Substitutions in a nanobody against a bacterial cupredoxin domain-containing protein

Target sequence: MKHVQPAIMAGMFLSFSLLASPLYADEAEVKPVTFKAEVGEDGTQVVEILGGEYFFTPNRIIVKVNIPVVLRVRKESYVVPHNIAIKAPDAGIDFDVDFGREASEIKFTPTKKGEYPMECTKQLLWFKSHKESGMVGVLEVVD

Starting nanobody, numbered sequentially rather than by an antibody scheme: QVQLVESGGGLVQPGRSLRLSCAASGYTIEDKILAWYRQAPGKQRELVASIASTGRTNYADSVKGRFTISRDNGKNTVYLQMNSLKPEDTAVYYCNVFLTEYWGQGTQVTVSS

Every structure and effect on binding described here was computed, not measured.

Relative to the starting design, the first parent, Glu101Gly weakened the predicted interaction. Glu101, in the binder's CDR3, had only grazed target Pro32, yet the glycine candidate could not be placed reliably. So faint a contact hardly explained this; glycine may have made the loop too flexible.

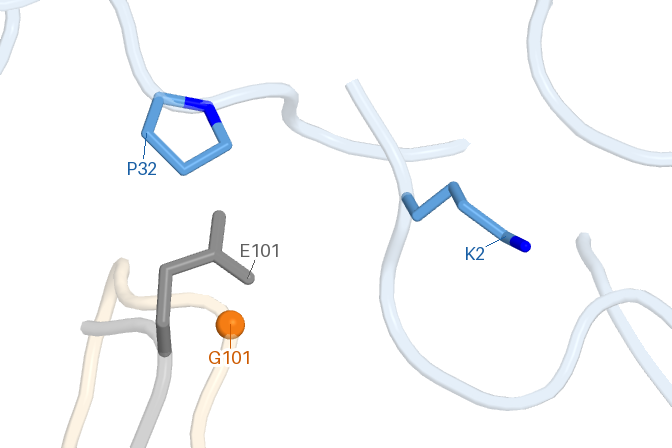
Glu101Gly with target Lys2 and Pro32, the old side chain in gray, the new in orange and target residues in blue. Here and below, any dashes link polar atoms that lie close in one sampled model; only those that persist from model to model count as bonds in the text.

Applied to the parent, Ser53Arg/Thr100Asn disfavored predicted binding. Binder Ser53 in CDR2 had brushed target Glu115, and Thr100 in CDR3 had brushed target Pro32 and Arg60. No dependable binding mode emerged. Either larger side chain might have crowded the interface, but their effects could not be separated.

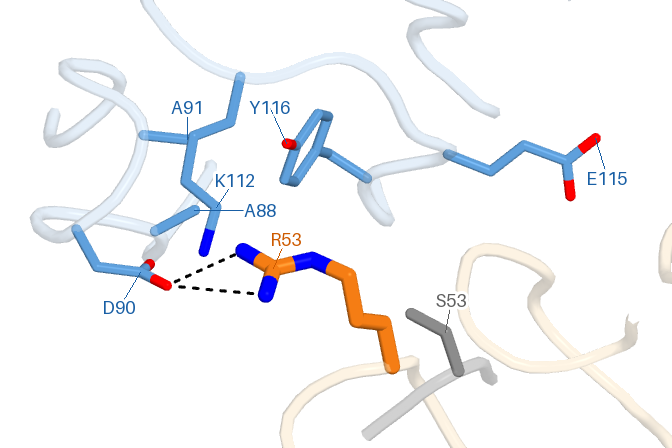
Ser53Arg with target residues including Lys112, Glu115 and Tyr116.

With Glu101Asp, predicted affinity was roughly maintained. Aspartate skimmed target Pro32 as glutamate had, and binder Asn58 gained a hydrogen bond to target Glu119. A shorter acid seemed an adequate replacement, but the parent stayed unchanged.

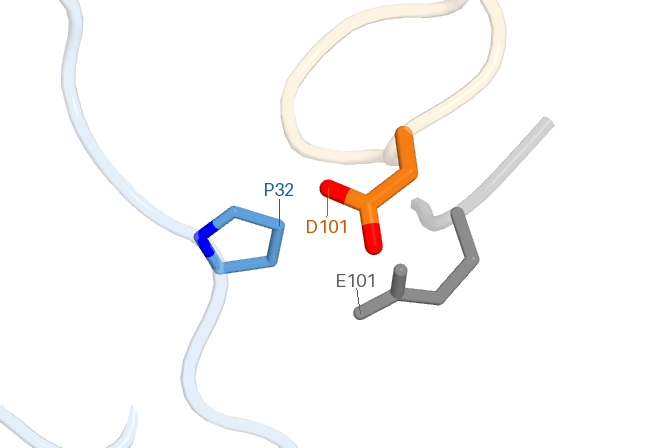
Glu101Asp with target Pro32.

When Leu99Glu went into the binder, predicted affinity fell. Leu99 in CDR3 had nestled against target Val30, Asn59, Gly137 and Val138, with a backbone hydrogen bond to Arg60. The glutamate candidate found no convincing placement, plausibly because burying a carboxylate in this largely nonpolar patch was costly.

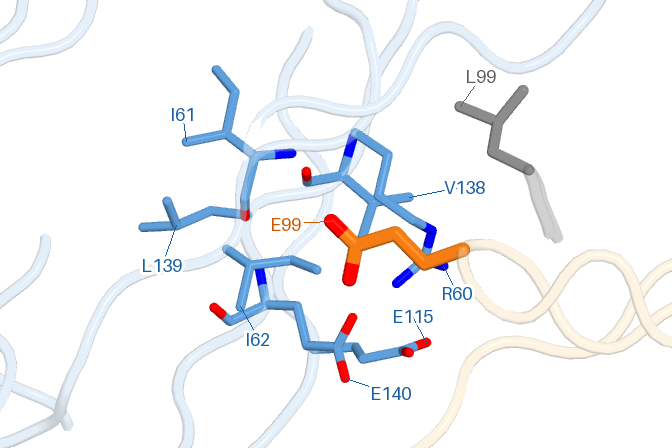
Leu99Glu laid onto the parent's pose, with target residues including Arg60, Val138 and Glu140.

Thr100Ser, placed in the parent, shifted modelled binding favorably. Serine stayed in marginal contact with target Pro32 and Arg60, while neighboring binder Leu99 now also reached target Val136. Removing threonine's methyl group may have let CDR3 settle closer. This candidate became the parent.

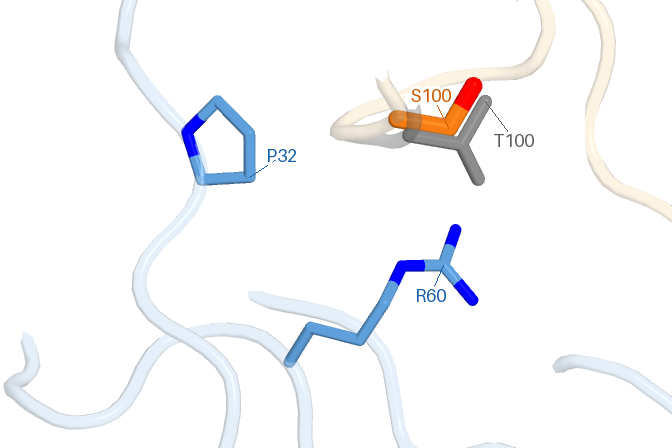
Thr100Ser with target Pro32 and Arg60.

If Ser53Gly were made, the model suggested, binding would improve. The faint touch on target Glu115 vanished, and glycine made no lasting contact. Binder Tyr27 gained a hydrogen bond to Glu115, binder Tyr37 packed against target Glu29, and binder Glu46 approached the like-charged target Asp26. Binder Asp31 and Ala52 lost their packing on target Gly114 and Pro117, respectively. The benefit perhaps came from this general resettling. Gly53 was carried forward.

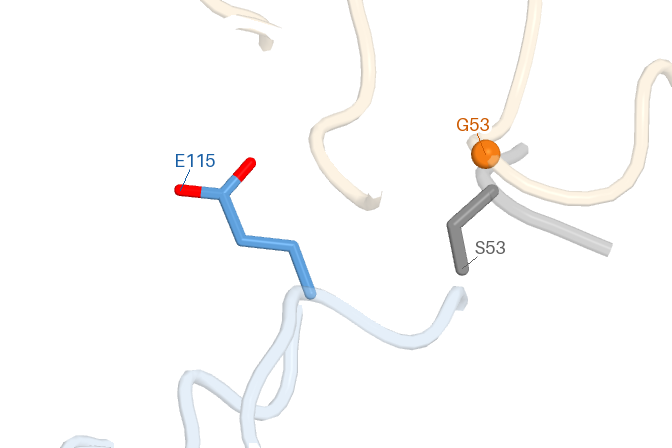
Ser53Gly with target Glu115.

Relative to the new parent, Leu99Gln made the predicted interaction much weaker. Leucine's contacts with target Val30, Asn59 and Val136 through Val138 gave way to an uncertain binding mode. Since a neutral amide had also fared poorly, charge alone could not explain the glutamate result; the patch apparently wanted a hydrophobic side chain.

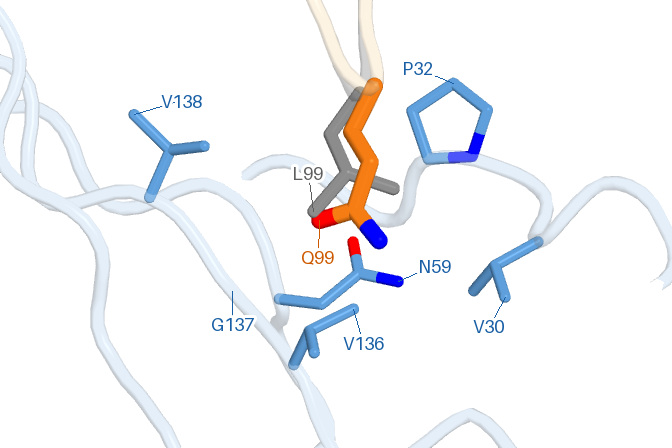
Leu99Gln laid onto the parent's pose, with target residues including Val30, Asn59 and Val138.

Applied together, Lys32Val/Phe98Val strongly disfavored predicted binding. Binder Lys32 in CDR1 had rested against target Glu115. Phe98 in CDR3 had covered target Val136 and Val138, with a backbone hydrogen bond to Arg60. The candidate had no reliable placement. Both side chains had been shortened, so either could have been responsible.

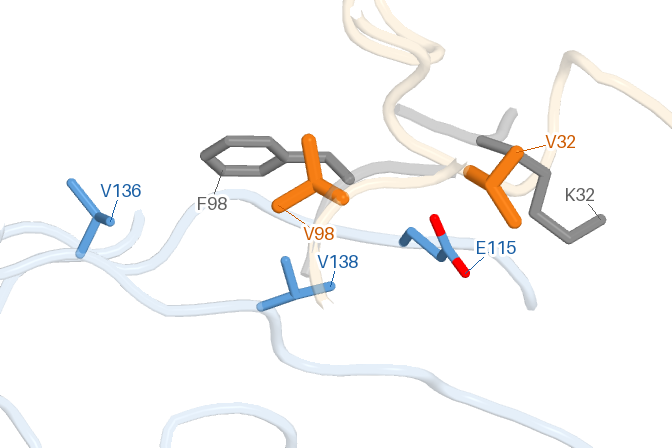
Lys32Val/Phe98Val laid onto the parent's pose, with target Glu115, Val136 and Val138.

With Phe98Val alone, predicted affinity worsened sharply, and the complex was again uncertain. This substitution therefore sufficed for a large loss. Valine, though hydrophobic, was probably too small to replace the ring over target Val136 and Val138.

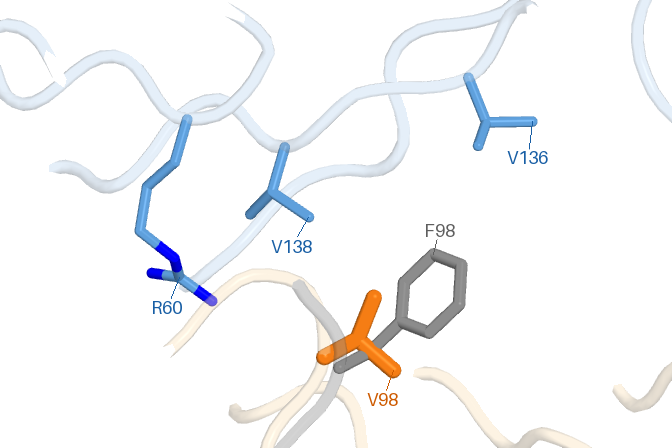
Phe98Val laid onto the parent's pose, with target Arg60, Val136 and Val138.

When Lys32His was introduced, predicted affinity fell steeply. Lysine had lain along target Glu115, whereas the histidine candidate had no trustworthy pose. A short, mostly neutral ring may have lacked the reach and charge to suit that acidic neighbor.

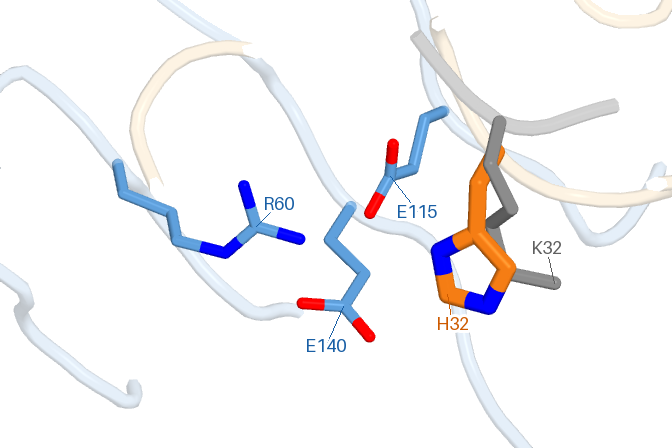
Lys32His with target Arg60, Glu115 and Glu140.

Lys32Arg/Phe98Gln, placed in the parent, shifted modelled binding very unfavorably. Neither the contact with target Glu115 nor the packing on target Val136 and Val138 could be confirmed in the uncertain complex. Arginine preserved the charge, but glutamine removed the aromatic ring, leaving arginine's own effect unknown.

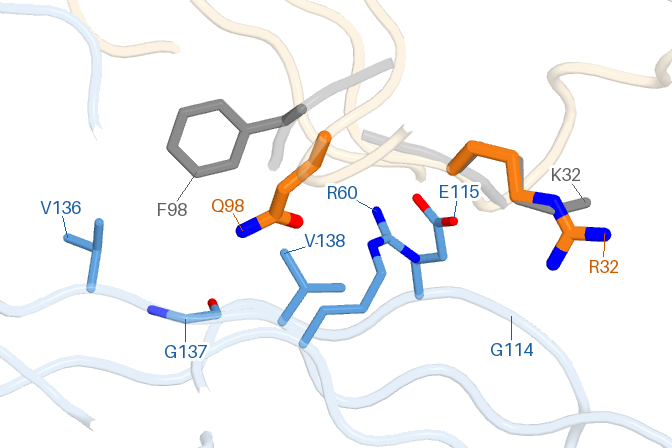
Lys32Arg/Phe98Gln laid onto the parent's pose, with target residues including Glu115, Val136 and Val138.

If Asp31Ser/Asn58Arg were made, binding was expected to improve greatly. In CDR1, Ser31 kept aspartate's backbone-to-backbone hydrogen bond with target Glu115. In CDR2, Asn58 had hydrogen-bonded to target Lys131; arginine packed against that lysine and formed a salt bridge with target Glu27. The new ion pair and the removal of an acid near Glu115 could both have helped, and neither was tested alone. The pair entered the parent.

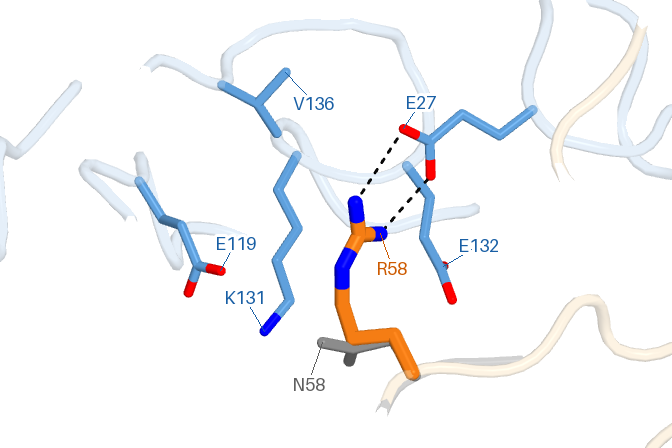
Asn58Arg with target residues including Glu27, Glu119 and Lys131.

Relative to this parent, Lys32Leu left the predicted interaction far weaker. The packing on target Glu115 gave way to no credible binding mode. As with histidine, the result suggested that bulk could not replace lysine's long, positively charged side chain.

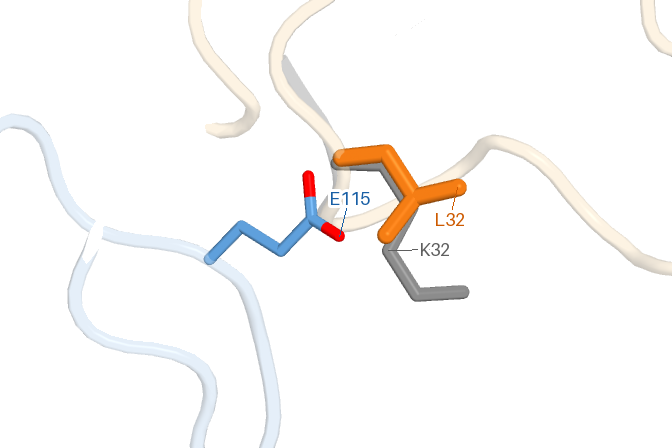
Lys32Leu laid onto the parent's pose, with target Glu115.

Applied to the parent, Arg56Tyr/Phe98Tyr favored predicted binding. Arg56 in CDR2 had packed on target Pro117 and formed a salt bridge with Glu119. Tyr56 lay against both and hydrogen-bonded to target Glu119 and Lys131, its ring and hydroxyl apparently suiting this mixed surface. Tyr98 retained the backbone bond to target Arg60 and contact with Val138, though not Val136. Binder Leu99 lost contact with target Asn59, and binder Arg58's charge drew near target Lys131. Both tyrosines were kept, their separate contributions unresolved.

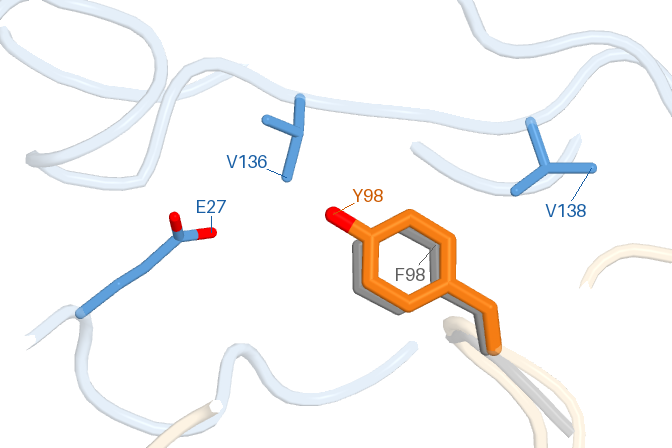
Phe98Tyr with target Glu27, Val136 and Val138.

With Tyr98Met, predicted affinity worsened greatly. Methionine kept the backbone bond to target Arg60 and the packing on Val138. Binder Arg58 even gained a salt bridge to target Glu119 and eased away from Lys131's charge, while binder Leu99 regained target Asn59. These contacts did not explain the loss, though a preference for a rigid aromatic ring fitted every variant at position 98.

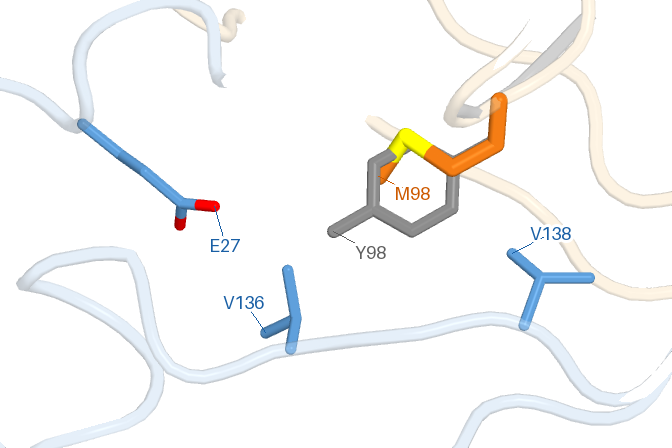
Tyr98Met with target Glu27, Val136 and Val138.

When Arg58Lys/Glu101Met went into the binder, predicted affinity dropped sharply. Lys58 paired with target Glu119, giving up arginine's contacts with Glu27 and Lys131. Met101 only grazed target Pro32, against which Glu101 had by now packed. Binder Tyr56 lost target Pro117 and its hydrogen bond to Glu119, and binder Glu46 lost target Glu27. Lysine may have competed with Tyr56 for Glu119, although methionine could also have contributed.

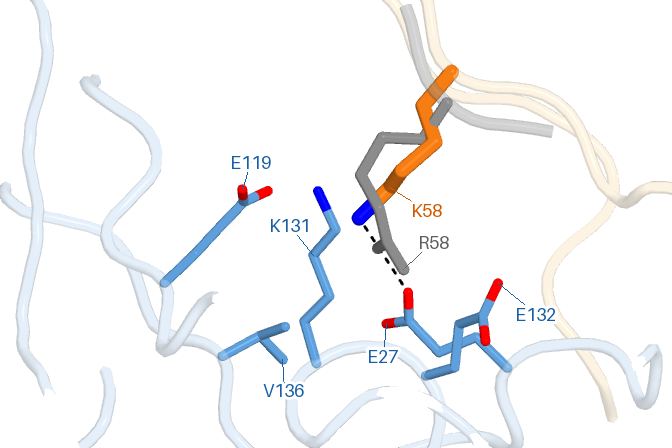
Arg58Lys with target residues including Glu27, Glu119 and Lys131.

Ser100Arg, placed in the parent, shifted modelled binding very unfavorably. Serine had scarcely met target Pro32 and Arg60; arginine formed salt bridges with target Glu115 and Glu140 but pressed against the like-charged Arg60. Binder Leu99 picked up target Pro32, while binder Tyr98 lost its hold on Arg60 and Val138. Dislodging this aromatic residue probably cost more than the ion pairs returned.

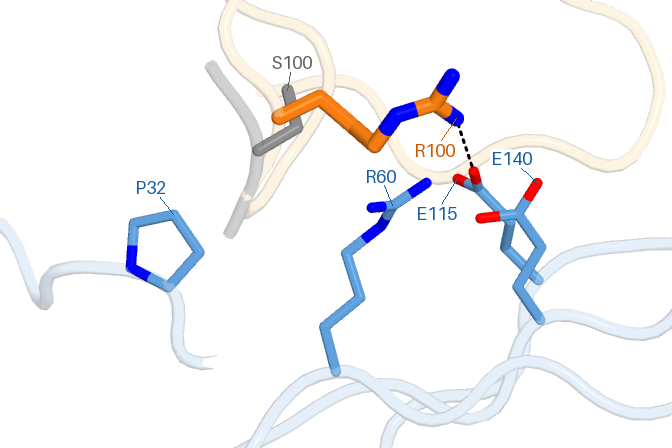
Ser100Arg with target Pro32, Arg60, Glu115 and Glu140.

If Tyr56Ser/Ser100Thr were made, binding was predicted to be compromised. Ser56 kept none of tyrosine's contacts with target Pro117, Glu119 and Lys131. Thr100 leaned on target Arg60, and binder Leu99 lost its backbone bond to that residue. Both the missing ring and the restored methyl group were plausible causes, the latter consistent with the earlier gain from serine.

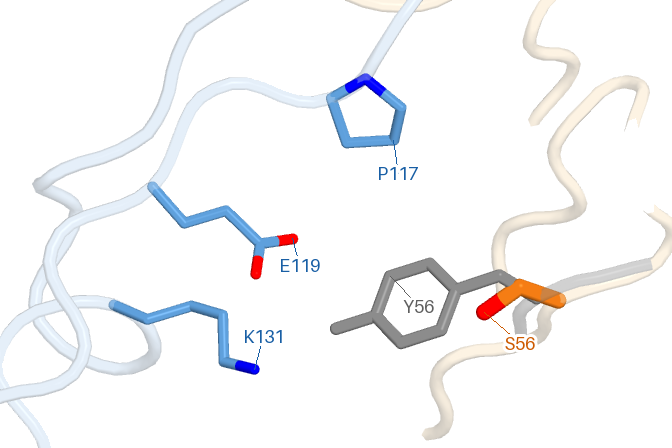
Tyr56Ser with target Pro117, Glu119 and Lys131.

The best design overall was therefore the standing parent, Asp31Ser/Ser53Gly/Arg56Tyr/Asn58Arg/Phe98Tyr/Thr100Ser. It had a confidently modelled interface and was predicted to bind far better than the starting nanobody.

Final sequence: QVQLVESGGGLVQPGRSLRLSCAASGYTIESKILAWYRQAPGKQRELVASIAGTGYTRYADSVKGRFTISRDNGKNTVYLQMNSLKPEDTAVYYCNVYLSEYWGQGTQVTVSS

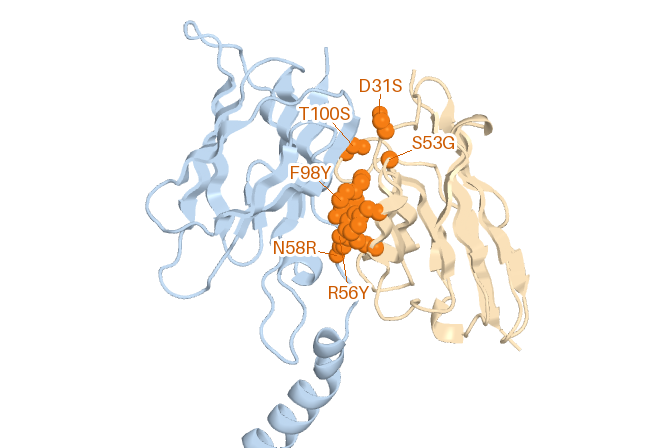
The whole final complex, with the target pale blue, the binder pale orange and side chains differing from the start as orange spheres.

The predictions favored an aromatic residue at binder position 98 and leucine at 99, covering the nonpolar patch around target Val138 and bonding through their backbones to Arg60. They favored lysine at binder 32 beside target Glu115, and small residues at binder 53 and 100, glycine and serine respectively. Either acid served at binder 101. Binder Tyr56, against target Pro117, Glu119 and Lys131, and binder Arg58, reaching target Glu27, were also favored, though each arrived with a second substitution. Binder Ile33 on target Glu115 through Pro117 and Val138, and framework residues including Arg38, Arg45 and Leu47 along target Asp26 through Glu29, also carried the interface but were never varied.

The predictions argued against polar side chains at binder 99, nonaromatic ones at 98, histidine or leucine at 32, glycine at 101 and bulk at 100, even when that bulk brought new salt bridges.